A nanobody against a plant protease inhibitor: predicted effects of loop replacements

The site on this target sets two kinds of chemistry side by side. A helix presents acidic side chains, while a neighboring strand exposes oily, branched ones. A binder has to answer negative charge and cover a greasy patch within one small footprint, and a side chain suited to one half may be wasted on the other. The target is a protease inhibitor from rosids, a large group of flowering plants, and the binder is a nanobody. All structures were modelled, and effects on binding were predicted by scoring those modelled interfaces; nothing was measured.

Target sequence: MTRNQLGPSQLADPSQLAETLIETKSEGKRSLKVTNCKGKSSWPELIGVKGTVAEATIERENPLVDAIIVLEGTPVTRDFLCDRVRVWVNTDGIVTQIPHIG
Starting nanobody sequence: QVQLVESGGGSVQAGGSLRLSCVASGDLFGDLNMGWFRQAPGKEREGVAALKRYSGRTYYADSVKGRFTVSLDNAKNTVYLQMNSLKPEDTALYYCAAARPFSGNPLDPSSYNYWGQGTQVTVSA

Residues are numbered sequentially along each chain. On the target, the helix carries T52, E55, A56 and E59, the strands carry D66 through L71 and V89, and K50 lies in a loop nearby. On the binder, positions 31–33 belong to CDR1, 52–59 to CDR2 and 101–106 to CDR3. The starting design was the first incumbent. The model could not place it on the target with confidence, so its contacts were unknown.

The binder was first changed by N33A, which cut a polar CDR1 side chain back to a methyl group. What N33 touched could not be said. The predicted consequence for binding was impairment, and the incumbent stayed as it was. A33 had no reliably modelled contacts either, so the contacts do not explain the result.

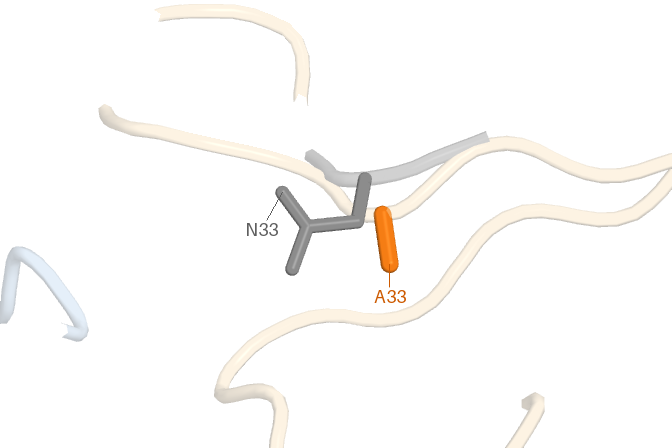
Close-up of N33A, with the old binder laid onto the new pose, the old side chain gray and the new one orange; no target residue, which would be blue, is close enough to be drawn. Each close-up shows one of several predicted models, with close polar atoms joined by dashes; the text follows the consensus of the predictions, so the two can differ.

The next mutant combined D31E in CDR1, Y54I and Y59F in CDR2, and P101L in CDR3. None of the old residues had a dependable contact. Engineered into the incumbent, D31E/Y54I/Y59F/P101L was predicted to loosen binding to the target, and it was set aside. The new side chains could not be placed reliably, and nothing separated the four effects.

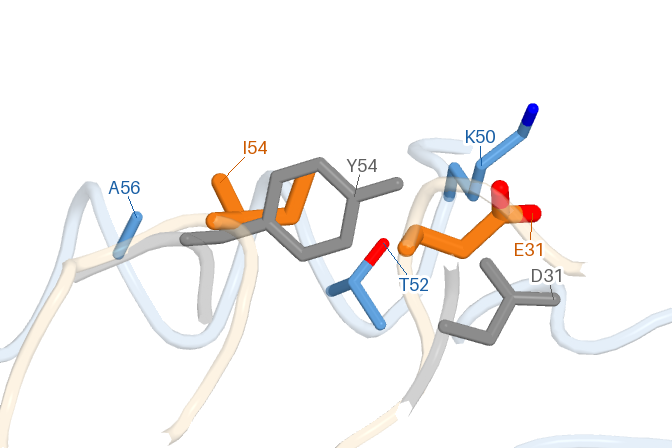
Close-up of Y54I and D31E, with target residues K50, T52 and A56.

N105Y put a large aromatic ring in CDR3 where a small polar side chain had been, again with no known contact beforehand. The model suggested that N105Y left affinity for the target about where it was, and the replacement was not carried forward. Y105 gained no contact that could be trusted.

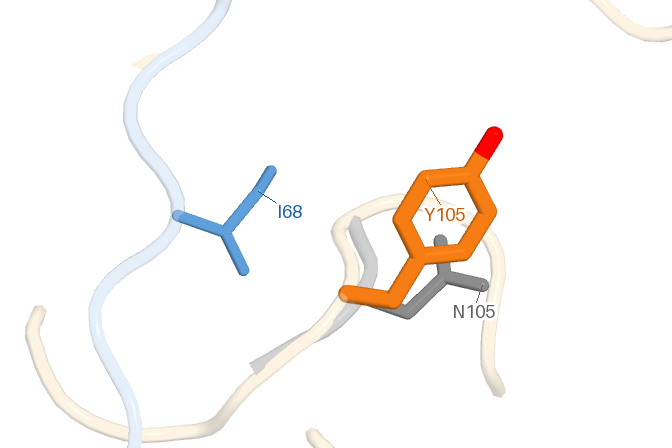
Close-up of N105Y, with the old binder laid onto the new pose and target residue I68.

A four-part mutant followed: L32Y in CDR1, Y54S and S55T in CDR2, and P106R in CDR3. The old contacts were still undefined. In this model, L32Y/Y54S/S55T/P106R appeared to leave the binder better at binding the target, and all four replacements entered the incumbent. S54 now hydrogen-bonded to E55 and rested against T52, T55 lay against E55 and E59, and the R106 side chain hydrogen-bonded to the backbone of A67. Y32 held no steady contact. Small polar groups probably suited the acidic helix, but the gain belongs to the set.

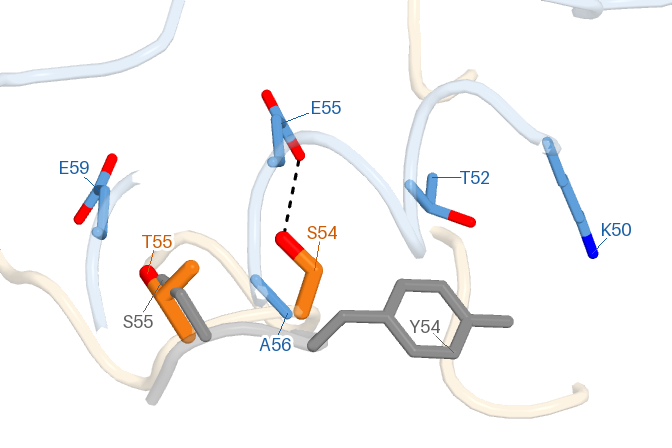
Close-up of Y54S and S55T, with target residues K50, T52, E55, A56 and E59.

Y59H altered a CDR2 tyrosine that hydrogen-bonded to D66 and lay against it. By prediction, the Y59H mutant looked like a far worse binder than the incumbent, which was kept. H59 could not be placed with confidence. The likely reason is that histidine lacks the tyrosine's larger ring and hydroxyl group.

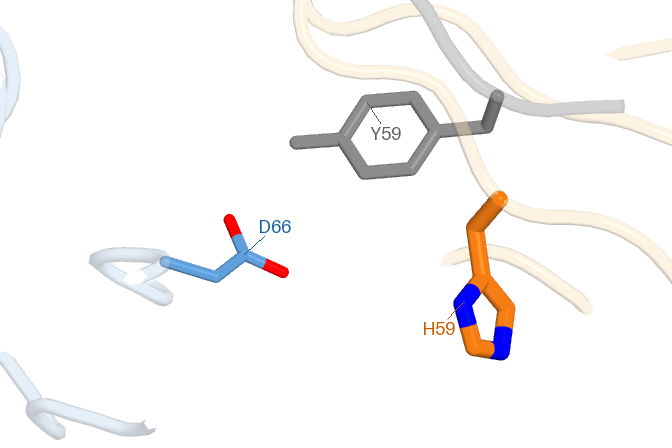
Close-up of Y59H, with target residue D66.

The next mutant joined S54V, Y59G, F102Y and R106Y. In the incumbent, S54 and Y59 engaged E55 and D66, F102 covered I69, and R106 reached the backbone of A67. Carrying S54V/Y59G/F102Y/R106Y, the binder was predicted to bind far worse than the incumbent, which remained unchanged. No new contact was reliable. Several polar groups were lost together, a plausible cause, though no single replacement can be blamed.

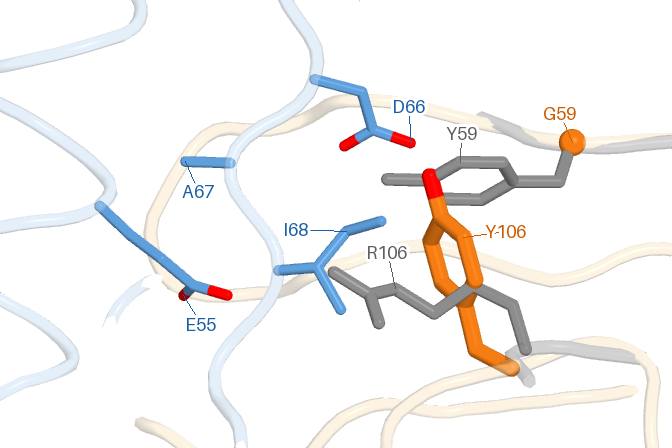
Close-up of R106Y and Y59G, with the variant laid onto the earlier design's pose and target residues E55, D66, A67 and I68.

D31S was then paired with T55K. D31 had formed a salt bridge with K50, and T55 had lain against E55 and E59. The predicted consequence of D31S/T55K for binding was severe impairment, and neither change was kept. Neither new side chain had a dependable position. Serine cannot replace the charge that faced K50, which may have mattered; a lysine near two glutamates would not obviously be harmful, so its part is unclear.

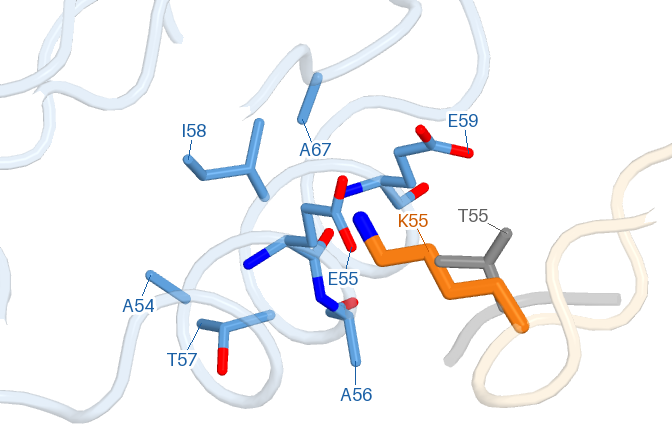
Close-up of T55K, with the variant laid onto the earlier design's pose and target residues E55, A56 and E59 among those drawn.

G104F placed a phenylalanine in CDR3 where glycine had made no steady contact. Engineered into the incumbent, G104F was predicted to tighten binding to the target, and F104 was carried forward. Its only new contact was a glancing one with I68. An oily ring near an oily residue is reasonable chemistry, but so slight a touch does not fully account for the gain.

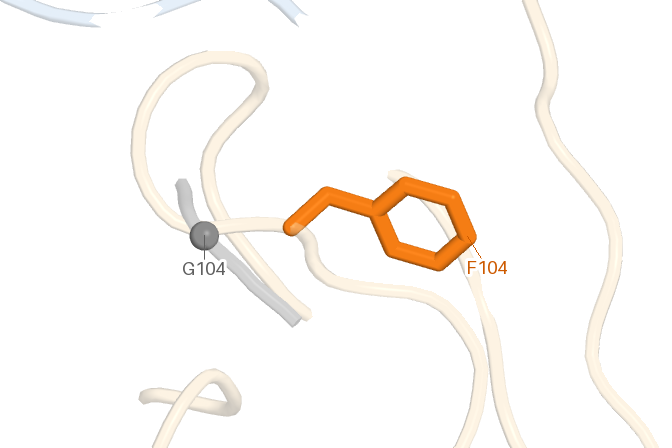
Close-up of G104F, with no target residue close enough to be drawn.

K52H changed a CDR2 lysine that formed salt bridges with E55, E59 and D66, lay along E55, and used its side chain to hydrogen-bond to the backbone of A67. The model suggested that K52H left affinity for the target far lower than before, and K52 was retained. H52 had no trustworthy contacts. Histidine is shorter and mostly uncharged at neutral pH, so it probably could not answer the three acids.

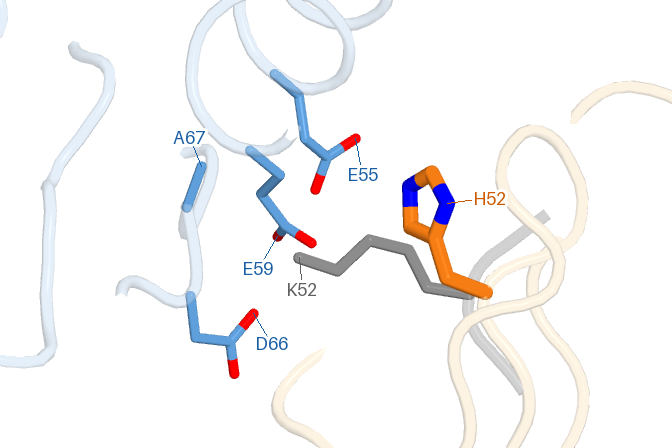
Close-up of K52H, with the variant laid onto the earlier design's pose and target residues E55, E59, D66 and A67.

Another mutant carried D31P, S54T, T55R and F102I. The old residues comprised the partner of K50, the hydrogen bond to E55, a contact with E55, A56 and E59, and an aromatic ring over I69 and L71. In this model, D31P/S54T/T55R/F102I appeared to leave the binder far worse at binding the target, and the incumbent stood. The new contacts were undefined. Loss of the acid at 31 and the ring at 102 may have contributed, but the four were not tested apart.

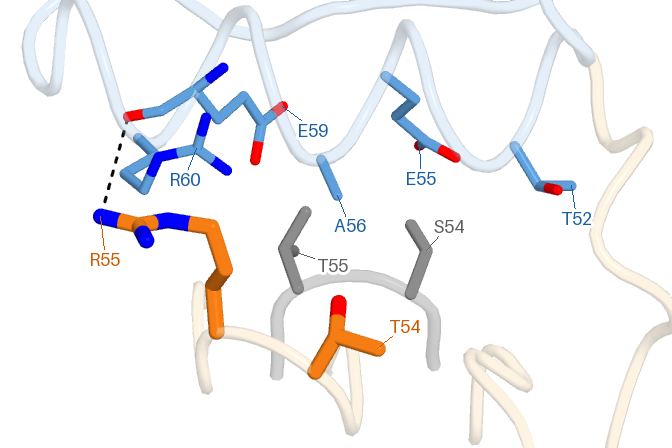
Close-up of T55R and S54T, with target residues T52, E55, A56, E59 and R60.

R57Y was combined with F104S. R57 formed a salt bridge with E59, lay against D66 and used its side chain to hydrogen-bond to the backbone of V65, while F104 only grazed I68. By prediction, the R57Y/F104S mutant looked like a far worse binder than the incumbent, and both old residues stayed. Neither newcomer could be located reliably. Tyrosine carries no positive charge for E59, a likely contributor, although F104S was present too.

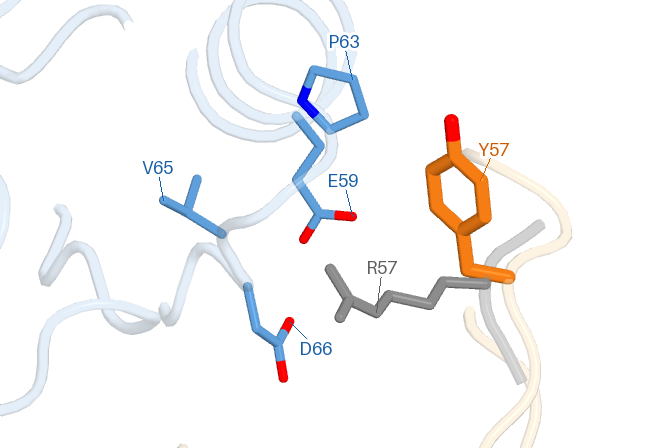
Close-up of R57Y, with the variant laid onto the earlier design's pose and target residues E59, P63, V65 and D66.

K52H came back alongside S54Y, which restored the starting tyrosine at position 54. K52 still spanned E55, E59 and D66, and S54 still hydrogen-bonded to E55. Carrying K52H/S54Y, the binder was predicted to bind far worse than the incumbent, which was left alone. No contacts of H52 or Y54 were dependable. The missing lysine charge is a sufficient explanation, since K52H alone had fared as badly; the effect of S54Y cannot be read.

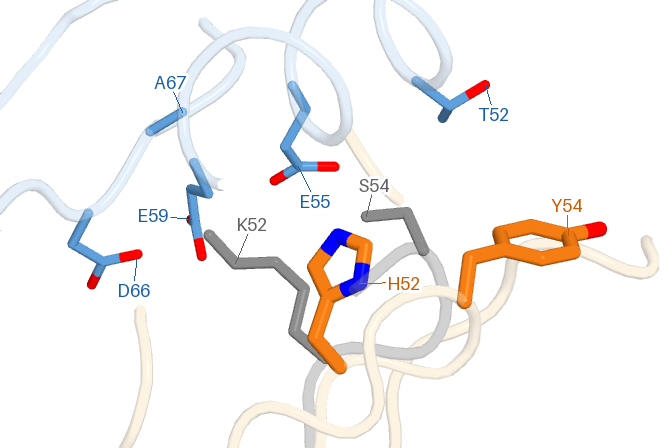
Close-up of K52H and S54Y, with the variant laid onto the earlier design's pose and target residues T52, E55, E59, D66 and A67.

Four CDR2 positions were changed together in K52Y/S54M/T55S/Y59A. Their old side chains supplied the lysine's salt bridges, the hydrogen bond to E55, the threonine's contact with the helix, and the tyrosine's hold on D66. The predicted consequence for binding was again severe impairment, and none was adopted. The new side chains had no reliable placement. Losing the positive charge at 52 probably hurt, with the other shares unknown.

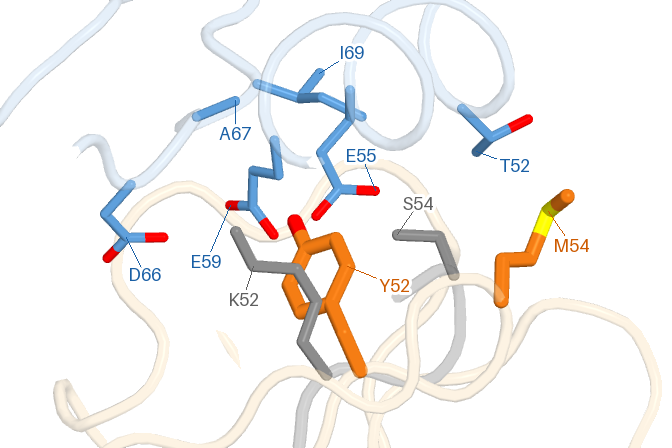
Close-up of K52Y and S54M, with target residues T52, E55, E59, D66, A67 and I69.

The next mutant, S54A/T55V/Y59I/F104Y, left K52 in place. It altered the residues touching E55, the helix face and D66, together with the phenylalanine that brushed I68. Engineered into the incumbent, it was predicted to loosen binding to the target greatly, and it was dropped. Its contacts could not be modelled with confidence. Three CDR2 hydroxyl groups disappeared beside an acidic surface, a plausible reason for the loss.

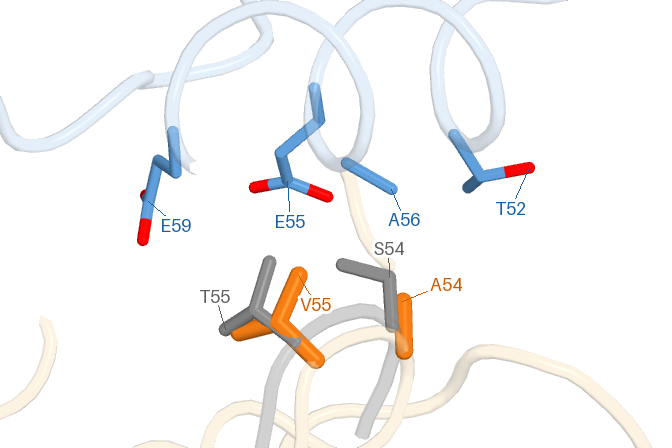
Close-up of T55V and S54A, with the variant laid onto the earlier design's pose and target residues T52, E55, A56 and E59.

F102Y and N105Y were then made together, both in CDR3. F102 covered I69 and L71, while N105 had no steady contact. The model suggested that F102Y/N105Y left affinity for the target far higher than before, and both tyrosines joined the incumbent. Y102 now covered V89 as well as I69 and L71, and Y105 lay against I68. Elsewhere, R57 gained contact with E59, including a side-chain hydrogen bond to its backbone. Broader aromatic cover of the oily strands probably helped, though the pair's shares were not separated.

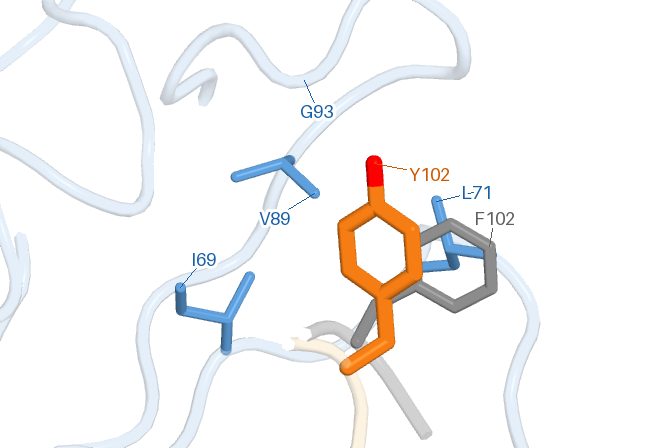
Close-up of F102Y, with target residues I69, L71, V89 and G93.

D31F, S54R, Y105T and R106K came next. D31 and S54 still paired with K50 and E55, Y105 covered I68, and R106 now formed a salt bridge with D66 and lay against it. In this model, D31F/S54R/Y105T/R106K appeared to leave the binder far worse at binding the target, and the incumbent held. No new contact could be trusted. Threonine offers much less surface to I68 than tyrosine, one possible cause among four changes.

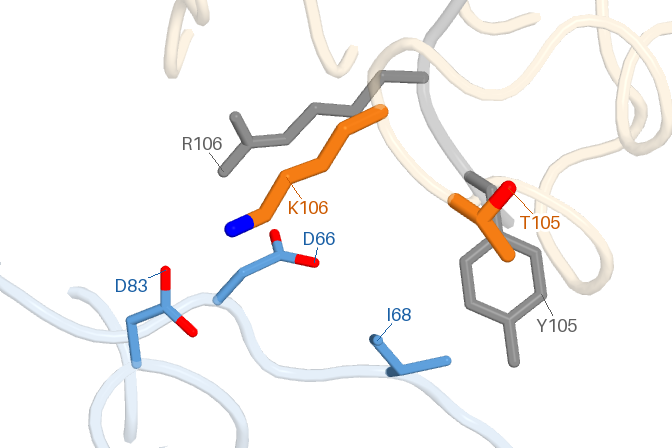
Close-up of R106K and Y105T, with target residues D66, I68 and D83.

K52R, S54K, T55N and P101Q formed another set. K52 and S54 kept their earlier contacts, T55 now lay against E59, and P101 rested on T52. By prediction, the K52R/S54K/T55N/P101Q mutant looked like a far worse binder than the incumbent, which was not altered. The replacements had no dependable contacts. Arginine keeps the positive charge at 52, so charge alone does not explain this loss.

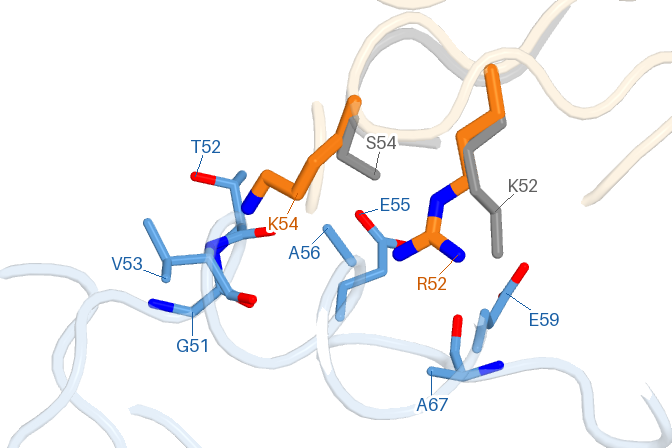
Close-up of K52R and S54K, with the variant laid onto the earlier design's pose and target residues T52, E55, E59 and A67 among those drawn.

D31E was then tested by itself, lengthening the CDR1 acid that paired with K50. Carrying D31E, the binder was predicted to bind about as well as the incumbent, and aspartate was kept. E31 formed the same salt bridge with K50, and the shared negative charge probably explains the match.

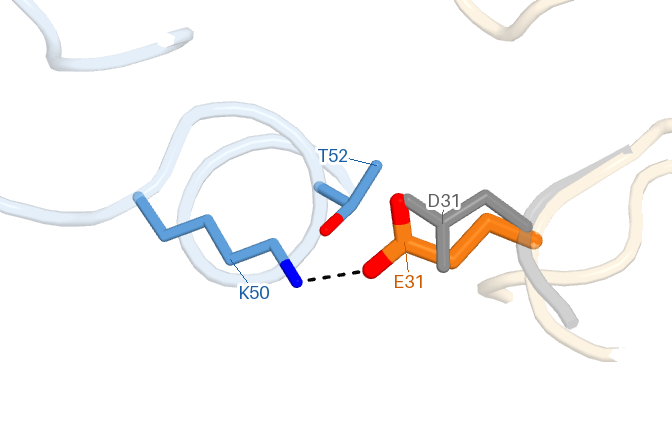
Close-up of D31E, with target residues K50 and T52.

K52N, Y102F, S103F and Y105I were combined. K52 answered the three acids, Y102 covered I69, L71 and V89, S103 made a backbone-to-backbone hydrogen bond with I69, and Y105 lay against I68. The predicted consequence for binding was severe impairment, and all four old residues stayed. The new side chains could not be placed reliably. Asparagine is short and uncharged, so loss of the lysine is a likely contributor, though not an isolated one.

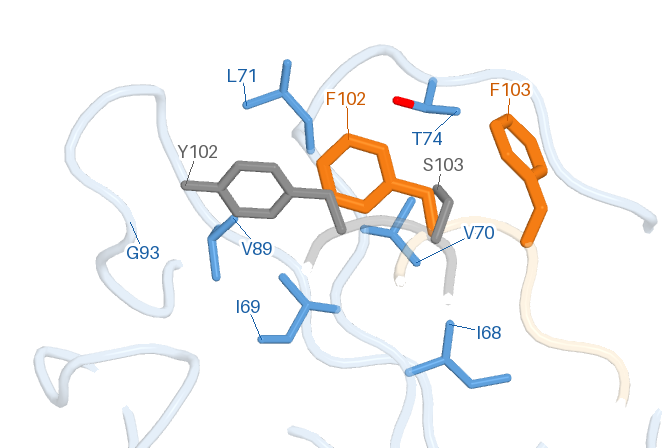
Close-up of S103F and Y102F, with target residues I68, I69, L71 and V89 among those drawn.

The best design overall was therefore the mutant that took in F102Y/N105Y. Relative to the start it carried L32Y, Y54S, S55T, F102Y, G104F, N105Y and P106R. It was predicted to bind far better than the starting nanobody, through an interface modelled with confidence.

Best design sequence: QVQLVESGGGSVQAGGSLRLSCVASGDLFGDYNMGWFRQAPGKEREGVAALKRSTGRTYYADSVKGRFTVSLDNAKNTVYLQMNSLKPEDTALYYCAAARPYSFYRLDPSSYNYWGQGTQVTVSA

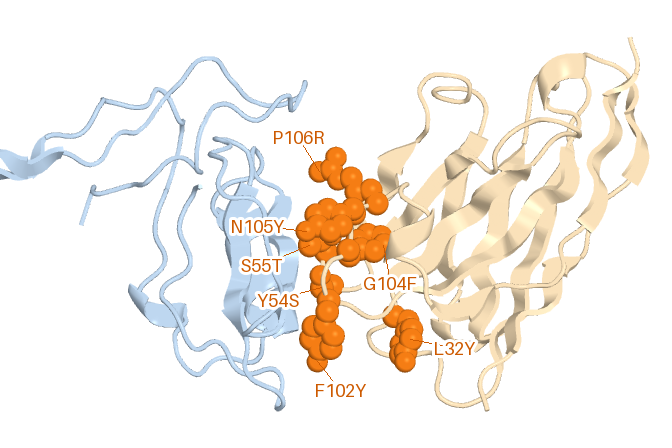
The whole final complex, with the target pale blue, the binder pale orange, and the side chains that differ from the start shown as orange spheres.

The predictions favor a binder that meets the acidic residues with positive charge and the oily strands with aromatic rings. K52 is the clearest requirement: histidine alone was predicted to be far worse, and tyrosine, asparagine and arginine failed in company, so whether arginine could serve remains open. Y59 should stay tyrosine at D66; histidine failed alone, and every other replacement failed within a group. R57 and R106 supply further positive charge to E59 and D66, though their replacements were never tested singly. Position 31 wants an acid for K50, and aspartate and glutamate appeared equivalent.

Serine at 54 and threonine at 55 suit the helix in the best model, but they arrived with other changes, and no replacement there was isolated. Tyrosines at 102 and 105 cover I68, I69, L71 and V89. Their large predicted gain was joint: N105Y made little difference in the starting design, and F102Y also appeared in a failed group. F104 was favored for reasons its contacts barely show, and N33 was better left alone for reasons they do not show at all. P101 against T52 and the backbone of S103 at I69 complete the interface. What to avoid, on these predictions, is an uncharged side chain at 52, loss of the tyrosine at 59, and replacing several contacting residues at once.